# Antibody substitutions against a bacterial acyl carrier protein

The target is a bacterial acyl carrier protein, from a family that ferries growing acyl chains between enzymes. The site is a largely helical surface where acidic side chains lie beside exposed hydrophobic ones.

Target sequence: MSDQEILDKLRTILHDTFEIEVTRVTPEAQLFADLDLDSIDAVDLAIQLQKLTGKRIQPQDFKDIRSVADVISAVHRLMAV

Starting antibody Fv: VH: QVQLQESGPGLVKPSETLSLTCTVSGFSISIGSWHWVRQAPGKGLEWLGVILSSGNTYYNTPFTSRLTISVDTSKNQFSLKLSSVTAADTAVYYCARQGGPGSFHWGQGTLVTVSS VL: EIVLTQSPDFQSVTPKEKVTITCRASQSVGTHLHWYQQKPDQSPKLLIKHATTLQSGIPSRFSGSGSGTDFTLTINSLEAEDAATYYCQQSNDIPWTFGQGTKLEIK

Computed backbone of the complex, before any changes:
Amino acid sequence: MSDQEILDKLRTILHDTFEIEVTRVTPEAQLFADLDLDSIDAVDLAIQLQKLTGKRIQPQDFKDIRSVADVISAVHRLMAV
Amino acid sequence: QVQLQESGPGLVKPSETLSLTCTVSGFSISIGSWHWVRQAPGKGLEWLGVILSSGNTYYNTPFTSRLTISVDTSKNQFSLKLSSVTAADTAVYYCARQGGPGSFHWGQGTLVTVSS
Amino acid sequence: EIVLTQSPDFQSVTPKEKVTITCRASQSVGTHLHWYQQKPDQSPKLLIKHATTLQSGIPSRFSGSGSGTDFTLTINSLEAEDAATYYCQQSNDIPWTFGQGTKLEIK
């Protein structure tokens, strides 16, 4: 999957699950600071990413994730394996 | 528009199980997170727990041994069971959908009285 | 668990006055603090999310401020319809918690 394809799927997830407008979801956007995700949202996003990738997401996979770009990189890493 | 409606018995005897259902219309229960909150008469709001679309649940600490939240996707409903109730469990029970990060779209609420 | 303490518990106020309600968190919640208004026999109504974001349909006399541990809800010119109980709620940590409430009455 390309970065743009992953971004488009993330926009769909964030809009449908968290009511975040697609225009707010840019690669630079910070998950907690810009998109206002909270503790339950973070858990739900991890679950949605497991559905997207078919891979189990470990807590350490999200330890350093701060931005949408970080999520895209994590999805790439999971899909390449 | 998303609408949530609580239903269930308004009176429950002590030591029995309180059982409520939240019927969701205007939105698929397969998306988002679904919460229960209660309010004892004249008291404040108390978050009970949540069920995610995956079926994963998280309960407030005092309720971990007594509370079960479940979902029925075929009926677009989620439910609450609270076992071993006492008079302290008398409250208005609200179901809620998280309407964006950290905030709720609330149901109408239903009073449940625990009395013999 | 993060405890939210509101001040005051109760306030009787004259219309057109400025009202300030505070919410103090026992540890930082960042900006994941939300304000609700509840009138008798009604479900809570979201006023402010993420400390400062006024919700659609809420009068501009309501505003929110703060981050970390200290938060304020302000009603700049109180109207009779604002008589209600106000709650803060945090979503930074599970379990999610509410403040004990602040009841406003109109003189």

Numbering is sequential along each chain. Each step is compared with the incumbent, the best design so far. All structures and outcomes are computed rather than measured, and may be mistaken.

## Heavy-chain N56D

What happens when heavy-chain Asn56, which rests against target Ile47 from CDR-H2, becomes aspartate?

Predicted affinity is about the same, and the starting design remains the incumbent. Asp56 still meets Ile47, suggesting that size matters more than charge here.

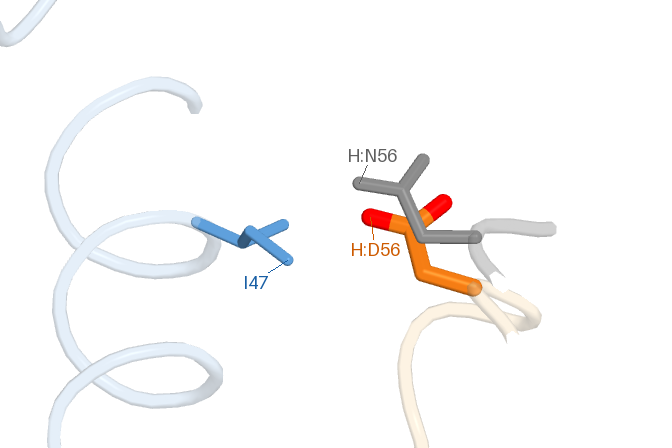
Heavy-chain N56D beside target Ile47, with the old side chain gray, the new one orange and the target blue. Each close-up shows one of several predicted models, with close polar atoms joined by dashes; a bond that most other predictions lack is treated as absent in the text.

## Heavy-chain S33F, light-chain H50K and W96V

Heavy-chain Ser33 grazes target Ile40, light-chain His50 lies against target Asp36, and light-chain Trp96 covers target Asp38 and Ile40 while hydrogen-bonding to Ser39. What if they become phenylalanine, lysine and valine?

The predicted loss is large. No reliable pose emerges, so the contacts cannot show which substitution is responsible.

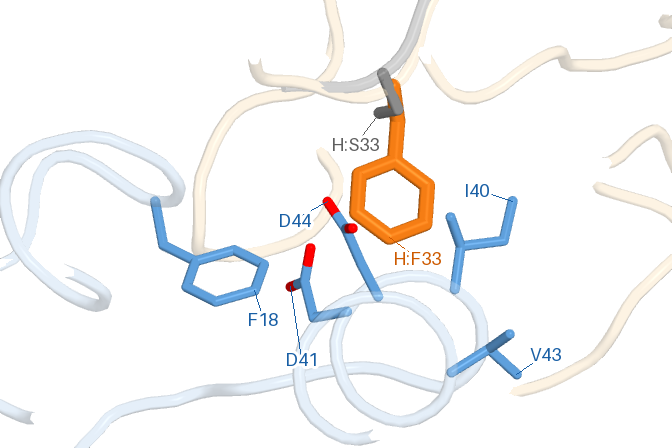
Heavy-chain S33F, laid onto the earlier pose, near target Phe18, Ile40 and Asp44.

## Heavy-chain I31Q, S53L and G99T

In the heavy chain, Ile31 contacts target Thr17, Ser53 brushes target Asp44 and Gln48, and Gly99 just reaches target Glu19. How do glutamine, leucine and threonine fare in their places?

The set is computed to be unfavorable. Its placement on the target is uncertain, leaving the cause open.

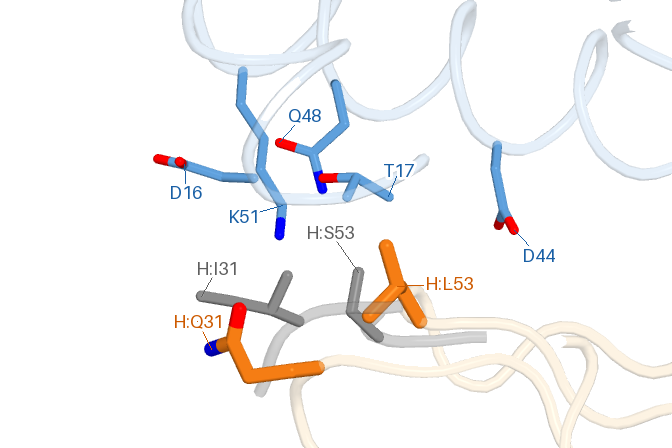
Heavy-chain S53L and I31Q near target Thr17, Asp44 and Gln48.

## Heavy-chain I31H

Does histidine suit CDR-H1, where heavy-chain Ile31 leans on target Thr17?

The prediction hardly moves, and the incumbent stays. His31 keeps that contact, reaches target Glu19 and hydrogen-bonds to the backbone of target Asp16. The cost of shedding water from a polar ring may offset these additions.

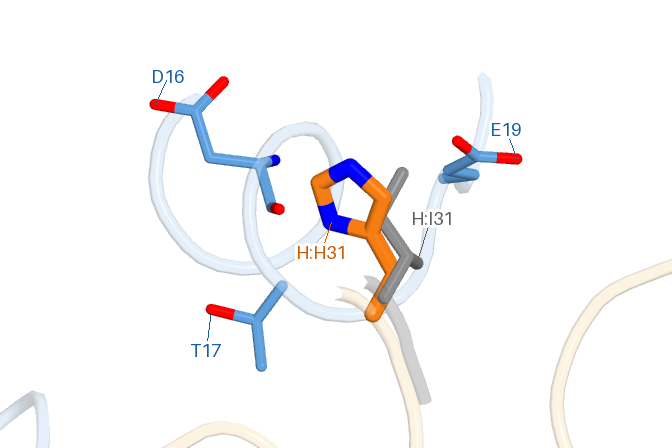
Heavy-chain I31H with target Asp16, Thr17 and Glu19, the old binder laid onto the new pose.

## Heavy-chain I31Y, light-chain I94P and W96Y

Heavy-chain Ile31 touches target Thr17, light-chain Ile94 touches target Ile40, and light-chain Trp96 spans target Asp38 to Ile40. What do tyrosine, proline and tyrosine do there?

Predicted affinity decreases. The modelled complex is too doubtful to explain why.

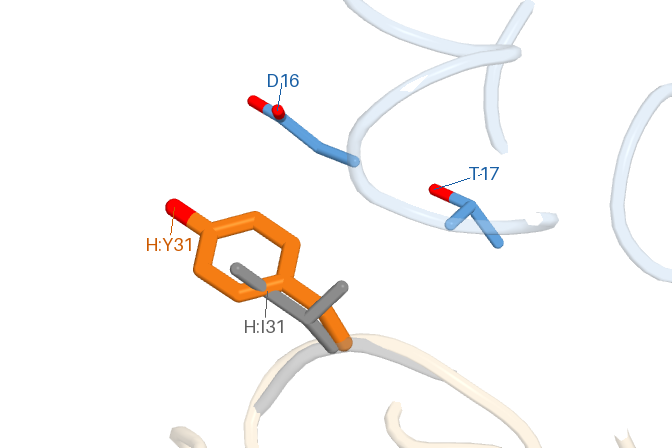
Heavy-chain I31Y, laid onto the earlier pose, beside target Asp16 and Thr17.

## Heavy-chain H35W and G99T, light-chain D93G

Heavy-chain His35 and Gly99 and light-chain Asp93 only skim target Ile40, Glu19 and Ser39, respectively. What follows from making them tryptophan, threonine and glycine?

The result is a predicted loss. With no dependable pose, it cannot be traced to any one position.

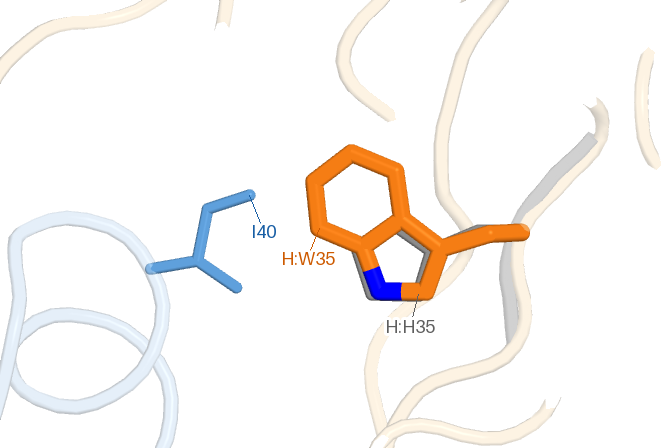
Heavy-chain H35W, laid onto the earlier pose, near target Ile40.

## Light-chain I94F

What if light-chain Ile94, set against target Ile40 in CDR-L3, grows into phenylalanine?

The substitution is computed to be neutral and is not kept. Phe94 still meets Ile40. The heavy chain gains contacts with target Asp16 and Glu19, while light-chain Ser91 loses a hydrogen bond to target Ser39, plausibly an even trade.

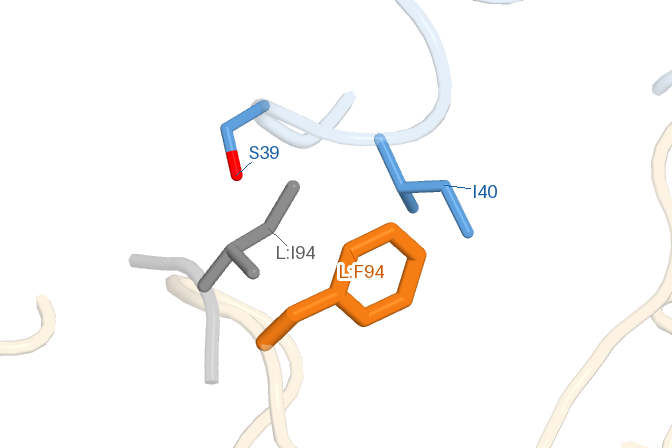
Light-chain I94F beside target Ser39 and Ile40.

## Heavy-chain L52R, light-chain H32K and W96A

Heavy-chain Leu52 sits on target Ile40, Val43 and Asp44. Light-chain His32 touches target Asp38 and hydrogen-bonds to the Leu37 backbone, while light-chain Trp96 spans target Asp38 to Ile40. How do arginine, lysine and alanine compare?

Together they are computed to be unfavorable. The pose is unresolved, but adding positive charge evidently does not guarantee a gain on this acidic surface.

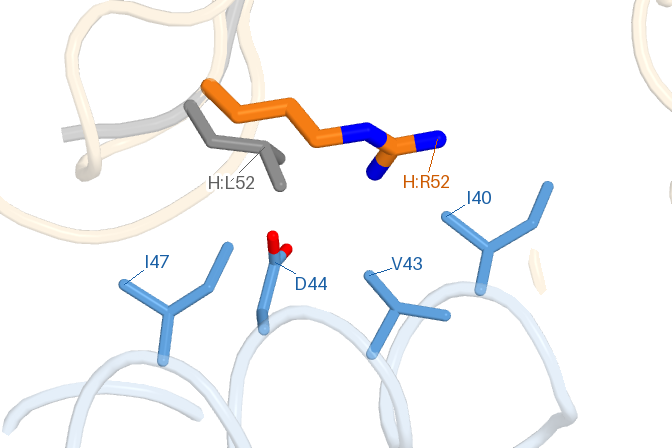
Heavy-chain L52R among target Ile40, Val43, Asp44 and Ile47.

## Heavy-chain Y58K

Can lysine stand in for heavy-chain Tyr58, which presses on target Val43 from CDR-H2?

Predicted affinity is essentially unchanged, so the starting design is still the incumbent. Lys58 scarcely reaches Val43, which suggests the ring offers little net benefit.

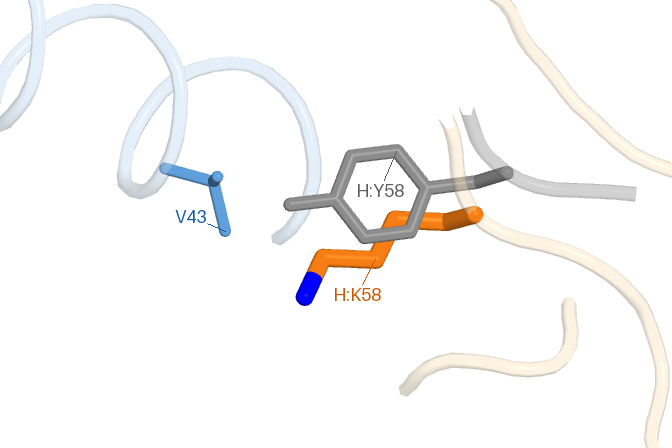
Heavy-chain Y58K beside target Val43.

## Heavy-chain L52I and Q98L, light-chain W96H

Heavy-chain Leu52 contacts target Ile40, Val43 and Asp44, heavy-chain Gln98 hydrogen-bonds to target Asp41, and light-chain Trp96 spans target Asp38 to Ile40. What comes of isoleucine, leucine and histidine?

This step brings a predicted gain, and all three enter the incumbent. Ile52 rests on Asp44, Leu98 grazes Asp38, and His96 retains the Ile40 contact and the hydrogen bond to target Ser39. The backbone of heavy-chain Ser53 now bonds to Asp44, while heavy-chain Ser54 leaves target Ile47. The loops may settle into a better fit, though no single substitution can be credited.

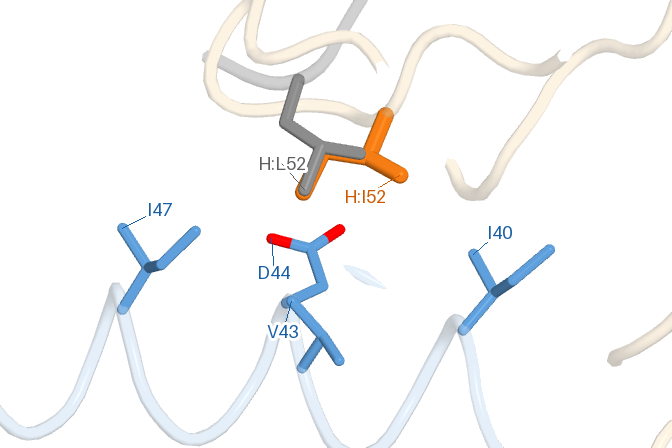
Heavy-chain L52I among target Ile40, Val43, Asp44 and Ile47.

## Light-chain H32L

Light-chain His32, in CDR-L1, now lies against target Phe32. How does leucine compare?

Predicted affinity increases, and leucine is carried forward. It keeps the Phe32 contact, and heavy-chain Pro101 gains one with target Asp36. A nonpolar side chain probably suits the phenyl ring better than polar histidine does.

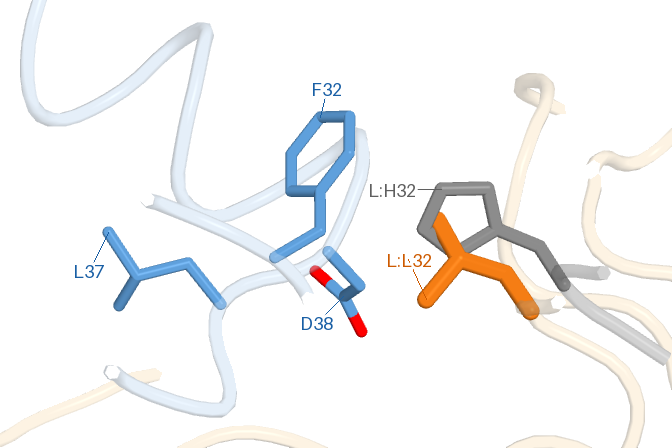
Light-chain H32L near target Phe32, Leu37 and Asp38.

## Heavy-chain P101R

What does arginine do in place of heavy-chain Pro101, which nestles against target Ile20 and Asp36 from CDR-H3?

It is computed to be unfavorable. Arg101 lies against target Glu19 instead, without a salt bridge, and heavy-chain Ser53 loses its backbone bond to target Asp44. Proline's compact, rigid ring may help seat the loop.

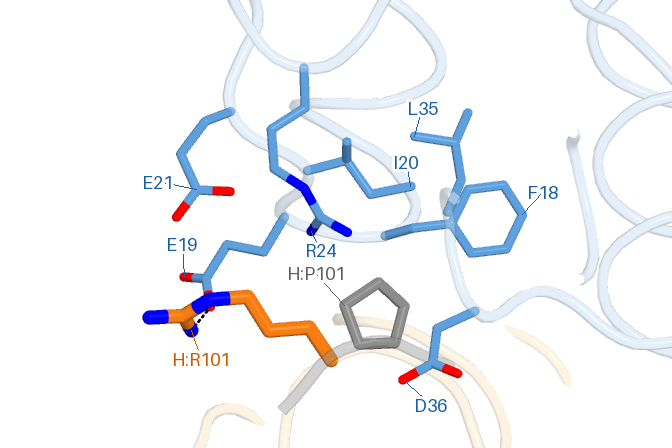
Heavy-chain P101R near target Glu19, Ile20 and Asp36.

## Heavy-chain Y58I

What if heavy-chain Tyr58, still against target Val43, becomes isoleucine?

A predicted gain makes this the new incumbent. Ile58 only brushes Val43 and heavy-chain Asn56 leaves target Ile47, but heavy-chain framework residue Trp47 now meets target Ile40. A compact hydrophobic side chain may help indirectly, by letting its neighbors settle.

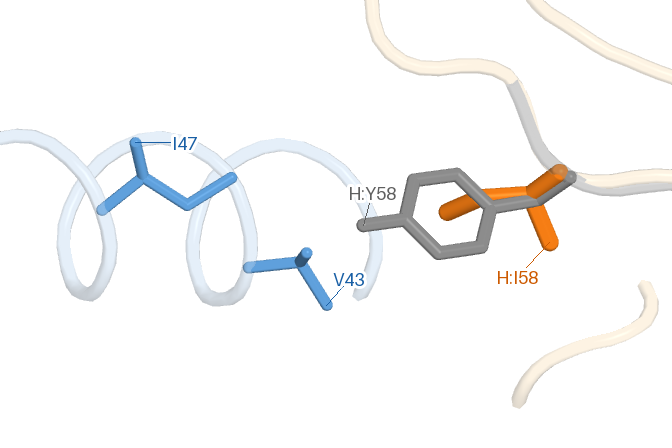
Heavy-chain Y58I beside target Val43 and Ile47.

## Heavy-chain G100L and P101K, light-chain H96W

The backbone of heavy-chain Gly100 hydrogen-bonds to target Asp36 and Asp41, and heavy-chain Pro101 touches target Ile20 and Asp36. Light-chain His96 engages target Ser39 and Ile40. How do leucine, lysine and tryptophan fare?

Predicted affinity decreases. Leu100 touches Asp36 without those hydrogen bonds, and Lys101 bonds to the backbone of target Glu19 but approaches positively charged target Arg24. Trp96 keeps histidine's partners and adds target Asp38, while CDR-H1 loses contacts along target Thr17 to Glu19. Repulsion and shifted loops could both contribute.

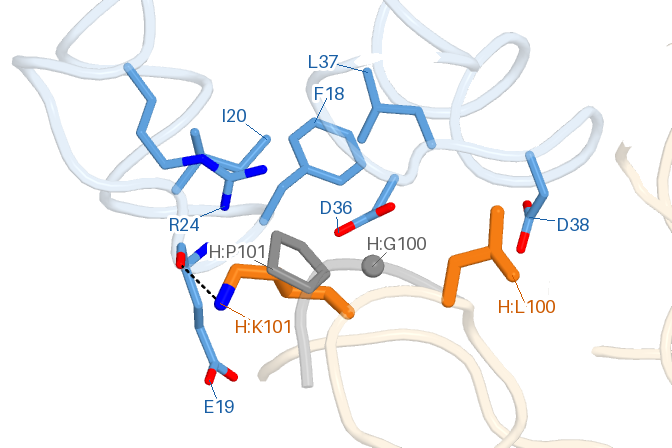
Heavy-chain P101K and G100L near target Glu19, Arg24 and Asp36.

## Heavy-chain P101R alongside Ile58

With heavy-chain Ile58 in place, what happens when arginine replaces heavy-chain Pro101 against target Ile20 and Asp36?

Again there is a predicted loss. Arg101 touches target Glu19 and hydrogen-bonds to its backbone, which apparently cannot make up for proline's shape and contacts.

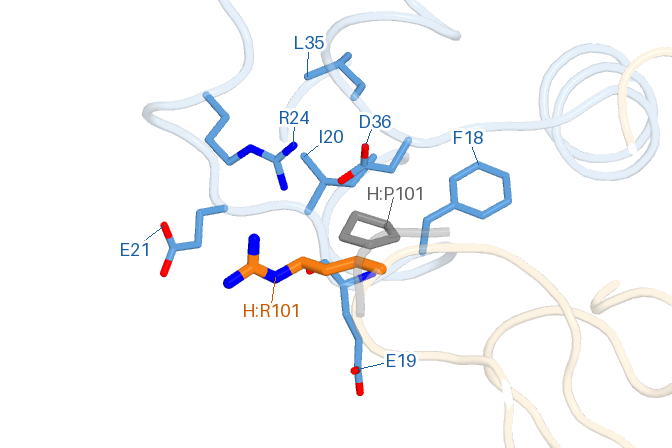
Heavy-chain P101R with target Glu19, Ile20, Arg24 and Asp36.

## Heavy-chain S53R

Heavy-chain Ser53, in CDR-H2, hydrogen-bonds to target Asp44 through both backbone and side chain. Does arginine suit this spot?

The substitution is computed to be unfavorable. Arg53 bonds to target Thr17 instead, and heavy-chain Phe27 loses touch with target Glu19. Arginine is probably too long to engage the carboxylate as serine does.

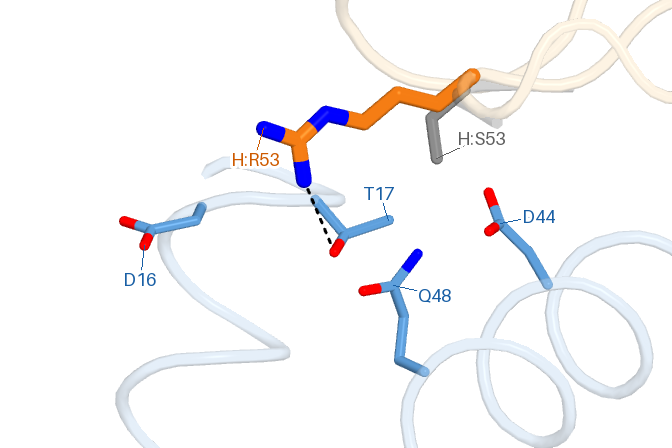
Heavy-chain S53R among target Asp16, Thr17, Asp44 and Gln48.

## Heavy-chain G100T

What if heavy-chain Gly100, whose backbone bonds to target Asp36 and Asp41, becomes threonine?

Predicted affinity holds about level, and glycine stays. Thr100 gives up those bonds but rests against target Phe18 and Asp36, while heavy-chain Pro101 shifts from target Ile20 to Glu19. The new packing may compensate.

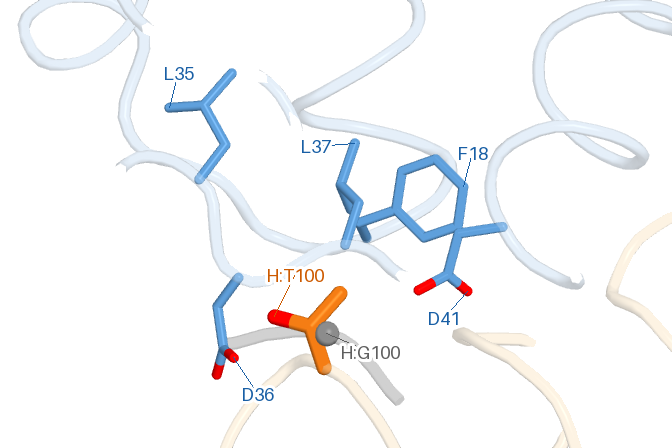
Heavy-chain G100T near target Phe18, Asp36 and Asp41.

## Heavy-chain I58T

Heavy-chain Ile58 makes only glancing contact with target Val43. Does a switch to threonine matter?

It gives a predicted loss. Thr58 has no steady target contact, and heavy-chain Ser53 loses its backbone bond to target Asp44. Since threonine branches like isoleucine, the missing hydrophobic bulk is a likely cause.

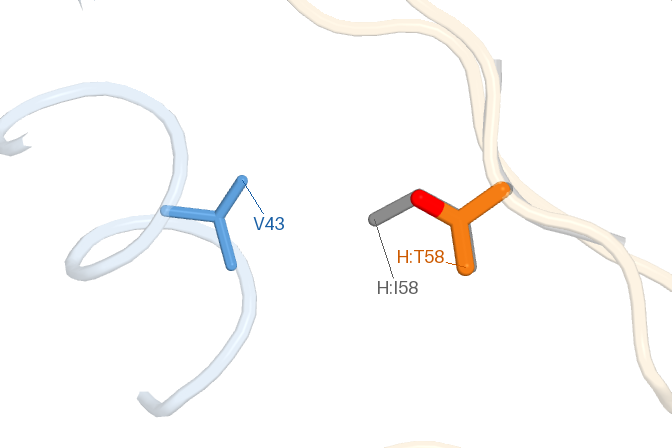
Heavy-chain I58T beside target Val43.

## What this target wants from a binder

The best design carries heavy-chain L52I, Y58I and Q98L with light-chain H32L and W96H. Its predicted gain over the start is large, and its interface is modelled with moderate confidence.

Final sequence: VH: QVQLQESGPGLVKPSETLSLTCTVSGFSISIGSWHWVRQAPGKGLEWLGVIISSGNTIYNTPFTSRLTISVDTSKNQFSLKLSSVTAADTAVYYCARLGGPGSFHWGQGTLVTVSS VL: EIVLTQSPDFQSVTPKEKVTITCRASQSVGTLLHWYQQKPDQSPKLLIKHATTLQSGIPSRFSGSGSGTDFTLTINSLEAEDAATYYCQQSNDIPHTFGQGTKLEIK

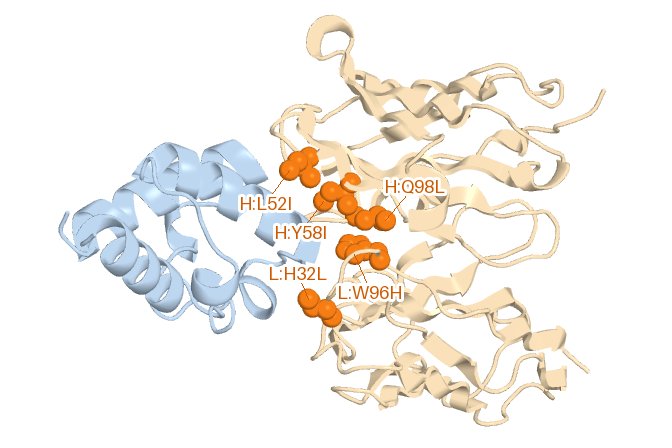
The final complex, with the target pale blue, the binder pale orange and the side chains that differ from the start as orange spheres.

The predictions favor hydrophobic partners for the target's exposed nonpolar residues. Heavy-chain Trp47 and Val50 and light-chain Ile94 gather around target Ile40, and light-chain Leu32 meets target Phe32. At heavy-chain position 58, isoleucine is preferred to tyrosine or threonine despite little direct contact.

For the polar residues, they favor close hydrogen bonds. Small heavy-chain Ser53 holds target Asp44, and the backbone of light-chain Ser91 joins the ring of light-chain His96 at target Ser39. Target Asp36 meets heavy-chain Gly100 and rigid Pro101, along with light-chain His50 and a salt bridge from light-chain Lys49. CDR-H1 lines target Thr17 to Glu19.

The predictions argue against adding long positive side chains simply because the target is acidic, especially arginine at heavy-chain positions 53 and 101. They also show that extra contacts, such as those of histidine at heavy-chain position 31, need not raise predicted affinity.